Mutating a nanobody against a Sphingobacterium response regulator

Target, a response regulator from Sphingobacterium (possibly one domain of it): MKRKKIFICDDDRGITDMLQMIFQLSDVDVVVENNSVLAYDAIVRLMPDVVIVDLWMPVVSGDLLIKNIKGNPLLRDVYVICISASRDGKAVATEAGADRFIAKPFDLDDVLHAIDEGPGIKII

Starting nanobody, numbered sequentially along the chain: QVQLQESGGGLVQPGGSLRLSCAASGSISSDDAAGWYRQAPGKQREPVAISLFGDITAYAEPVKGRFTISRDNAQNKVYLQMNSLKPEDTAVYYCWLFRIKTLESSWGQGTQVTVSS

A model of the two together, with the target as the first chain:
């Protein structure tokens, strides 16, 4: 059985802990990376179905990570959801190639809806 | 940062019941997420149950229909009612709280549950 895989990159451990718990209770595999430097290589190895990425991270920004994902032909089917508190975050994420943008603070329902509507993965 | 303290663990025979309680040192909002994890010897910590928005709950497959998470936000308490306990439910159970306004999670120290004849 091939379970869908969700990769979460956000240096905010509170958000990643919450999302990880929700996804771990669902019929999906979830991997969390709080260190943006390690994220791209982990994504290439994992080949996830969904990447949830924060825009503002130290060292490697979320927009650079998104551009790297979308520029890699092996990752072209990866659905990228960007979550950010940035006022200009939607424009930045869209220009980088994100498939969906969600503003912080967010409703959890918005995240779950995005994963359902885009890649068609039902959570809870 | 909120501190969490679990209680209600212990030794119980298969088929028995226990009710775990988790006391929070601060207020629990209806928008906060609360949950329970467990860790059996030699295994990774795994999620058991989560309560979202006060009325949305989800459970790990092995415990569905046997465990019920609930909370009393007025008393800053989270509960896990565990029925029809099996030896494989033996683990340390940890309370978890995610506060939406601060985006911080907190963990309790754990309470041992042992299911053995």
């Amino acid at each position: 059985m091939k379970r869908k895989k969700i990769f979460i990159c956000d240096d905010d451990r509170g958000i990643t802990d919450m999302l990880q718990m929700i996804f771990q209770l669902s019929d999906v595999d979830v991997v969390v990376e709080n260190n943006s430097v390690l994220a791209y290589d982990a994504i290439v190895r994992l080949m996830p179905d969904v990447v949830i990425v924060d825009l503002w991270m130290p060292v490697v920004s979320g927009d650079l990570l998104i551009k790297n994902i979308k520029g890699n032909p092996l990752l072209r089917d990866v659905y990228v959801i960007c979550i950010s508190a940035s006022r200009d975050g939607k424009a930045v994420a869209t220009e980088a190639g994100a498939d969906r943008f969600i503003a912080k603070p967010f409703d959890l329902d918005d995240v779950l809806h995005a994963i359902d509507e885009g890649p068609g993965i039902k959570i809870i | 940062q909120v501190q969490l303290q679990e209680s209600g663990g212990g030794l119980v025979q298969p088929g028995g019941s226990l009710r775990l309680s988790c006391a929070a040192s601060g207020s629990i909002s209806s928008d906060d997420a609360a949950g329970w994890y467990r860790q059996a010897p030699g295994k990774q910590r795994e999620p058991v149950a989560i309560s979202l928005f006060g009325d949305i709950t989800a459970y790990a497959e092995p415990v569905k229909g046997r465990f019920t998470i609930s909370r009393d936000n007025a008393q800053n308490k989270v509960y896990l009612q565990m029925n029809s306990l099996k030896p494989e439910d033996t683990a340390v159970y940890y309370c978890w709280l995610f506060r939406i306004k601060t985006l911080e999670s907190s963990w309790g120290q754990g309470t041992q549950v042992t299911v053995s004849s």

All structures and changes in binding described here were computed, not measured.

1. Under L52F/S105K, predicted binding was impaired. The binder's CDR2 Leu52 had only grazed target Ile22, Leu108 and Ile124, while its CDR3 Ser105 had hydrogen-bonded to target Asp17. The variant could not be placed reliably on the target, so neither larger side chain could be singled out. The starting nanobody remained the working design.

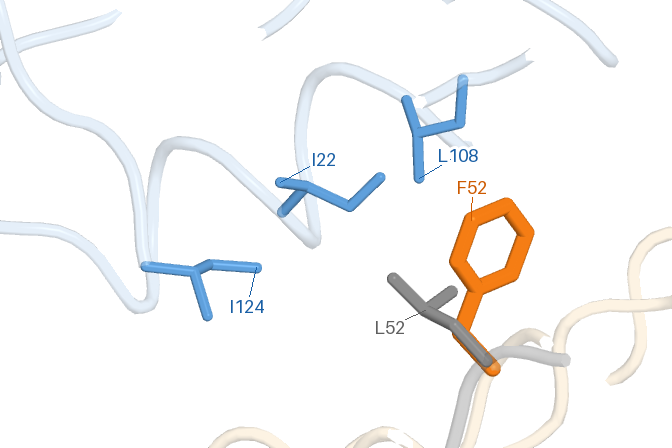
L52F near target Ile22, Leu108 and Ile124, with the variant laid onto the earlier pose (old side chain gray, new one orange, target residues blue). The close-ups each come from a single predicted structure, whose polar contacts are dashed; the discussion ignores those that don't recur across predictions.

2. The computed effect of I50M on binding was unfavorable. Ile50, in CDR2, had rested against Met21 and Leu25 on a target helix, and with methionine the binding geometry became uncertain. A longer, more flexible chain may have suited that spot less well than a compact, branched one. The mutation was dropped.

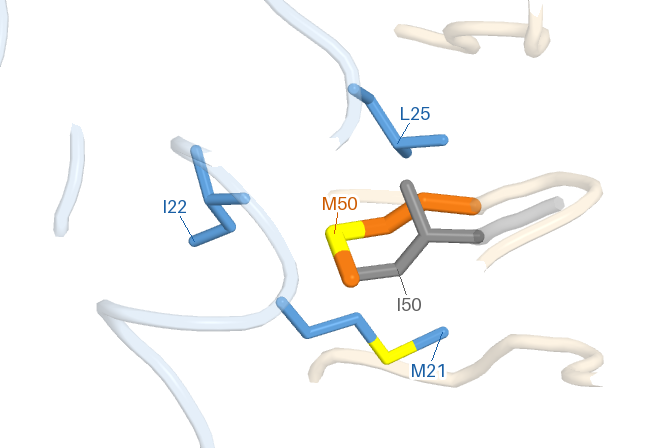
I50M with target Met21, Ile22 and Leu25.

3. G35P reduced predicted binding and was also dropped. Gly35, in CDR1, had made only slight contact with target Met21, and the proline variant gave no dependable pose. Proline restricts the backbone and removes an amide hydrogen, so it may have disturbed the nanobody's own structure.

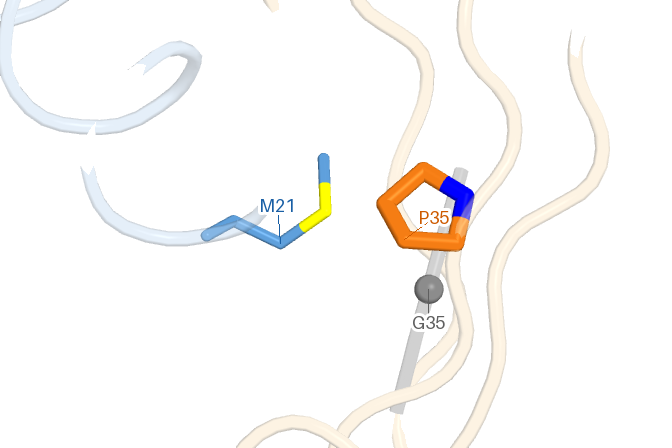
G35P with target Met21.

4. The L103M variant was predicted to engage the target more strongly than the working design did. In CDR3, Leu103 had packed against target Ile15. Methionine kept that contact and added the target's loop residues Pro105 and Phe106, probably thanks to its longer reach. Binder Ser105 also gained a hydrogen bond to the backbone of target Gly14. L103M was carried forward.

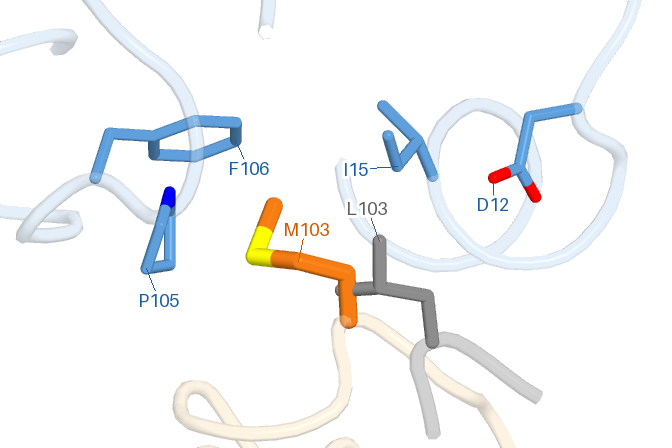
L103M with target Ile15, Pro105 and Phe106.

5. Versus the working design, Y59F/S105P bound about equally well in the model. CDR2 position 59 only brushed target Leu25, with or without its hydroxyl. Proline at binder position 105 lost the hydrogen bond to target Gly14 but still lay against that residue, suggesting that the bond was dispensable. Neither mutation was kept.

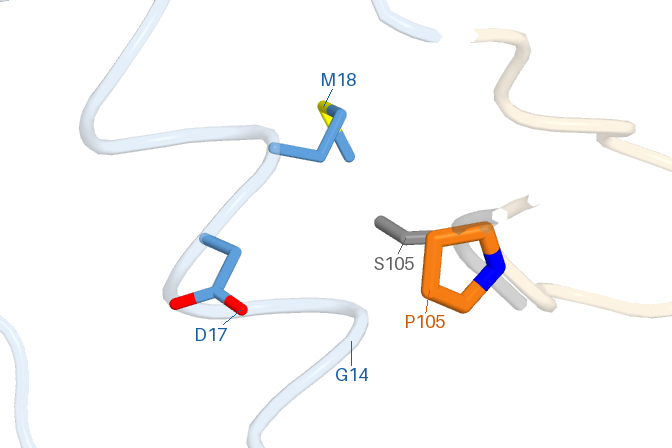
S105P with target Gly14, Asp17 and Met18.

6. M103W yielded a binder predicted to grip the target far less firmly. Met103 had lain against target Ile15, Pro105 and Phe106, whereas the tryptophan variant had no trustworthy pose. The rigid indole was probably too bulky for a site that accommodated a slender chain, and Met103 stayed.

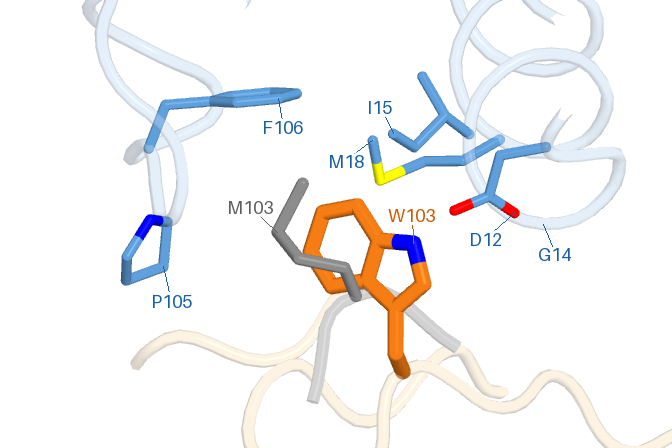
M103W with target Ile15, Pro105 and Phe106.

7. Modelled binding improved under A58L. In CDR2, Ala58 had touched target Leu25 and Ile124, while leucine packed on Leu25 alone. The larger side chain may have covered that hydrophobic residue better, although the contacts alone did not explain the gain. A58L joined the working design.

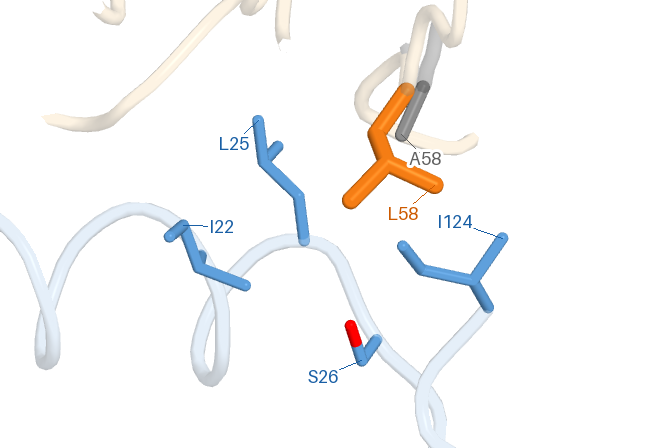
A58L with target Leu25 and Ile124.

8. The predicted effect of L58P/Y59N was strongly unfavorable. Pro58 still met target Leu25 and Asn59 still skimmed it, so the contacts gave no explanation. Proline may have distorted the binder's strand, or losing the aromatic ring at 59 may have weakened its local packing. Both mutations were discarded.

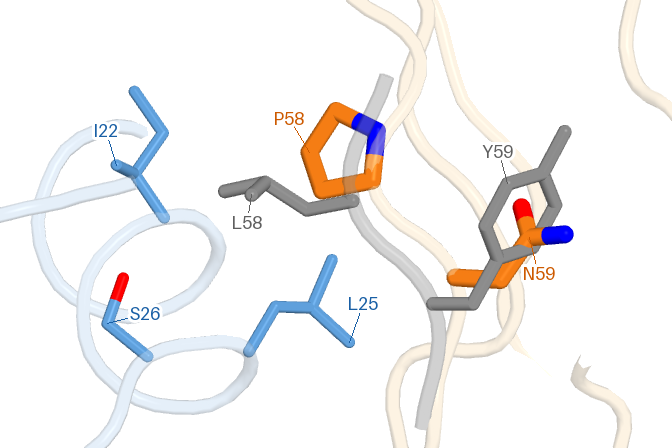
L58P/Y59N with target Ile22, Leu25 and Ser26.

9. In this binder, F53V reduced computed binding. The CDR2 ring of Phe53 had packed against target Leu108 and Asp109, and valine, presumably too short, made no lasting contact. Elsewhere, binder Ser105 switched its hydrogen bond from target Gly14 to Asp17, and binder Asp31 no longer sat near the like-charged target Asp107. Any relief of that repulsion was not enough, and Phe53 stayed.

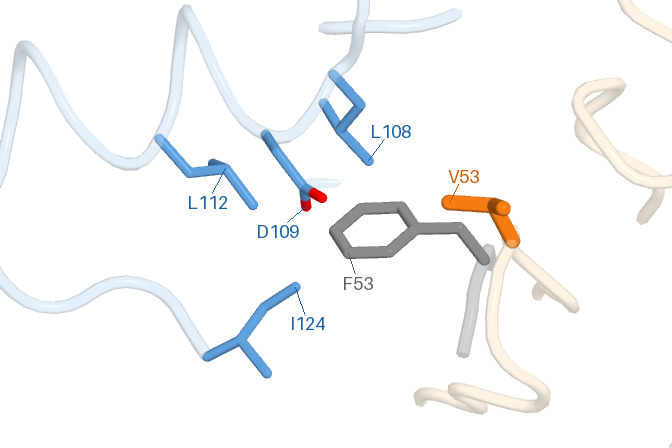
F53V with target Leu108, Asp109 and Leu112.

10. The L58F/F98N variant was predicted to engage the target much less strongly than the working design did. Leu58 had covered target Leu25, and Phe98 in CDR3 had covered target Gly14, Ile15 and Met18. No convincing pose remained. Putting a small polar amide on that nonpolar patch was a plausible cause, but crowding by Phe58 could not be excluded. The pair was dropped.

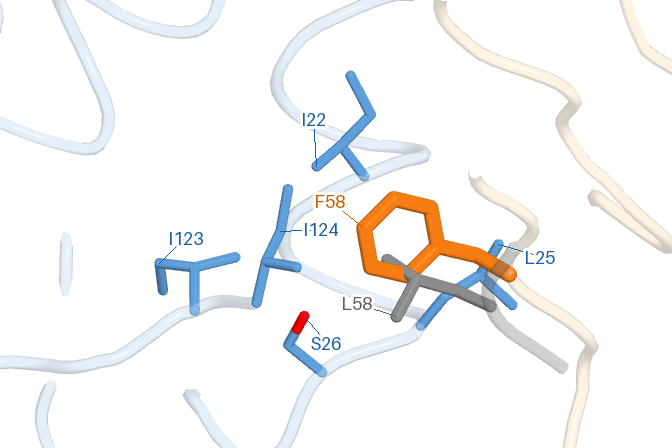
L58F with target Leu25, Ile123 and Ile124.

11. Versus the working design, M103Q was expected to bind about equally well. Glutamine kept methionine's contacts with target Ile15, Pro105 and Phe106, and binder Asp31 was no longer close to target Asp107. Since both side chains are unbranched near the backbone and similar in length, shape seemed to matter more than hydrophobicity here. Met103 was retained.

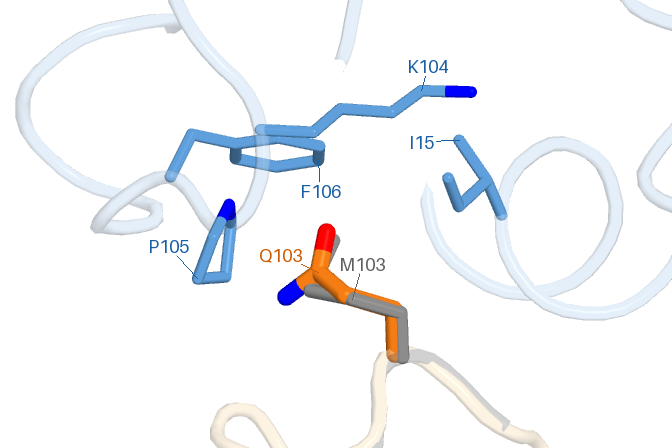
M103Q with target Ile15, Pro105 and Phe106.

12. I50V/S105Q gave a binder with a firmer predicted grip. Val50 kept isoleucine's contacts with target Met21 and Leu25. Gln105 gave up serine's hydrogen bond to the backbone of target Gly14, but packed on Gly14 and Asp17 and hydrogen-bonded to Asp17, a natural partner for an amide. Binder Phe53 also picked up target Ile124. The two mutations could not be credited separately, and both were carried forward.

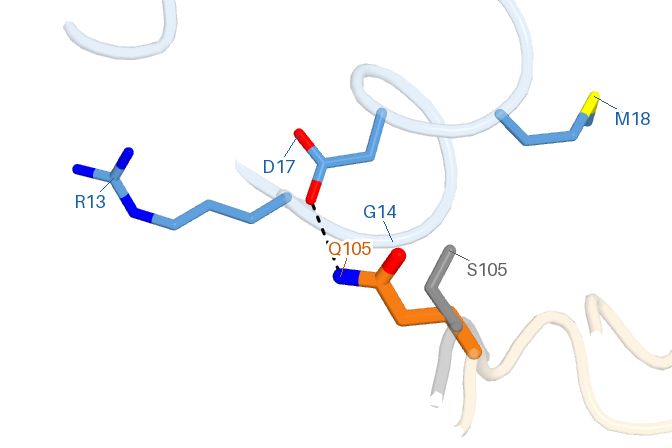
S105Q with target Gly14, Asp17 and Met18.

13. Computed binding was impaired under V50L. Leucine added target Ile22 to valine's contacts with Met21 and Leu25, so touching more residues did not help. Together with I50M, this suggested that the position preferred a β-branched side chain, which also suits a β-strand. Val50 stayed.

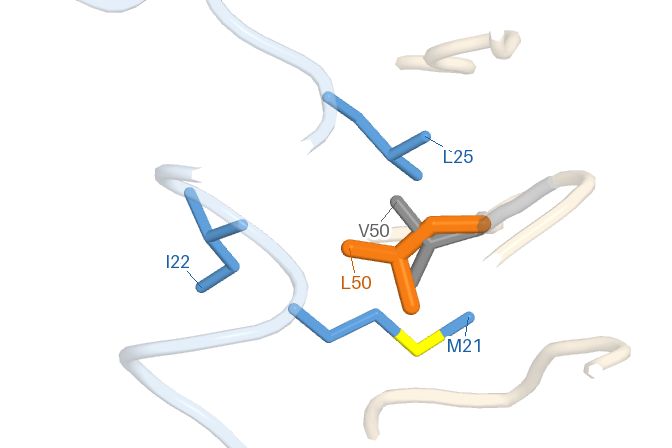
V50L with target Met21, Ile22 and Leu25.

14. The modelled effect of F53P on binding was unfavorable. Phe53 had by then spanned target Leu108, Asp109, Leu112 and Ile124, and proline held none of them consistently. As with valine, binder Asp31 ceased to be near target Asp107, but losing the ring's broad packing apparently mattered more. The mutation was not kept.

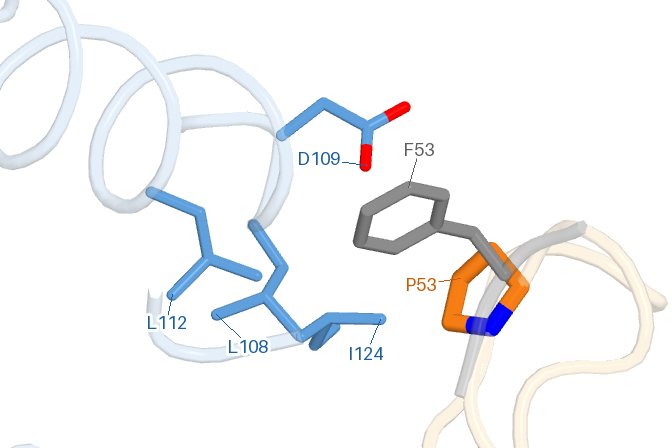
F53P with target Leu108, Asp109, Leu112 and Ile124.

15. F98Y/I100M, both in CDR3, boosted predicted binding. Tyr98 preserved the ring's contacts with target Gly14, Ile15 and Met18. Ile100 had only grazed target Pro105, Phe106 and Leu108, whereas Met100 packed against Met18, Phe106 and Leu108. Binder Met103 meanwhile exchanged target Ile15 and Phe106 for Lys104. Fuller hydrophobic packing at 100 was a plausible explanation, although neither mutation was tested alone. Both entered the working design.

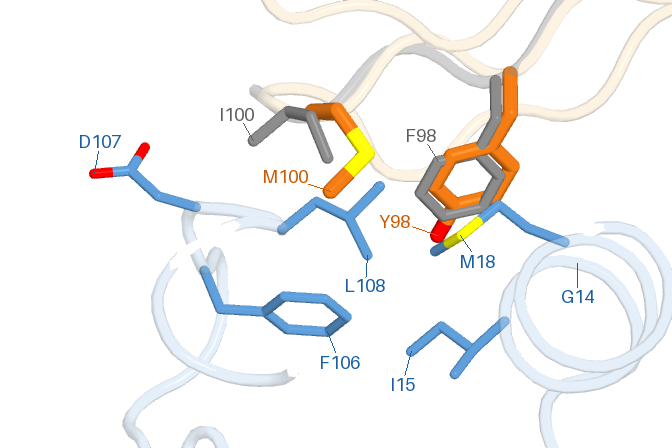
F98Y/I100M with target Gly14, Ile15, Met18, Phe106 and Leu108.

16. In the model, the L58K variant engaged the target about as strongly as the working design did. Leu58 had been packing on target Leu25 and Ile124. Lysine kept Leu25, traded Ile124 for Ile123, and hydrogen-bonded to Ser26 and the backbone of Ile123. Those bonds may simply have offset the cost of partly burying a charge. Leu58 was retained.

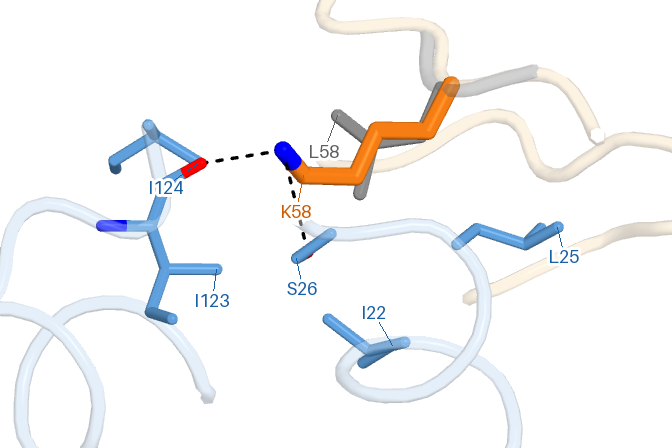
L58K with target Leu25, Ser26, Ile123 and Ile124.

The best design overall came from variant 15 and carried I50V/A58L/F98Y/I100M/L103M/S105Q. It was predicted to bind far better than the starting nanobody, with a confidently modelled interface.

Final sequence: QVQLQESGGGLVQPGGSLRLSCAASGSISSDDAAGWYRQAPGKQREPVAVSLFGDITLYAEPVKGRFTISRDNAQNKVYLQMNSLKPEDTAVYYCWLYRMKTMEQSWGQGTQVTVSS

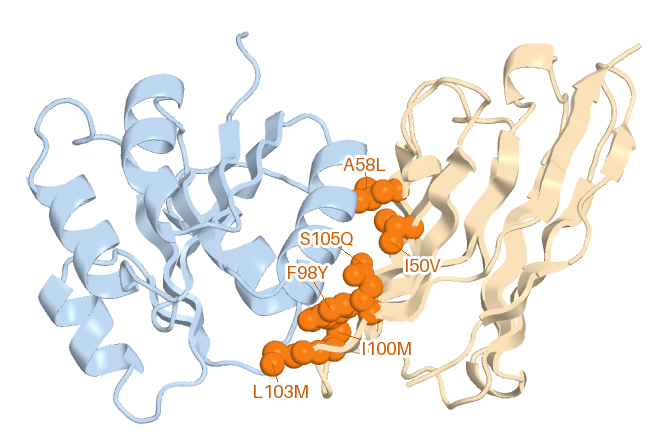
The final complex, with the target in pale blue, the binder in pale orange and the side chains that differ from the start as orange spheres.

The predictions favored a largely hydrophobic surface laid along the target helix from Gly14 to Leu25. Binder Tyr37, Pro47 and Trp96, none of them mutated, surrounded target Met21. Beside them, the favored choices were a β-branched residue at 50 and leucine or lysine at 58, both positions facing target Leu25. An aromatic ring at 98 covered target Gly14, Ile15 and Met18, and glutamine at 105 supplied a polar partner for target Asp17, though the changes at both sites were tested only in pairs.

On the target's neighboring patch, from Lys104 to Leu112, the predictions favored phenylalanine at binder position 53 and a slender, flexible chain at 103. Methionine at 100, part of an improved pair, bridged the two patches. The predictions went against small residues at 53, tryptophan at 103, methionine or leucine at 50 and proline at 35. L52F/S105K, L58P/Y59N and L58F/F98N were disfavored as combinations, without showing which member was responsible.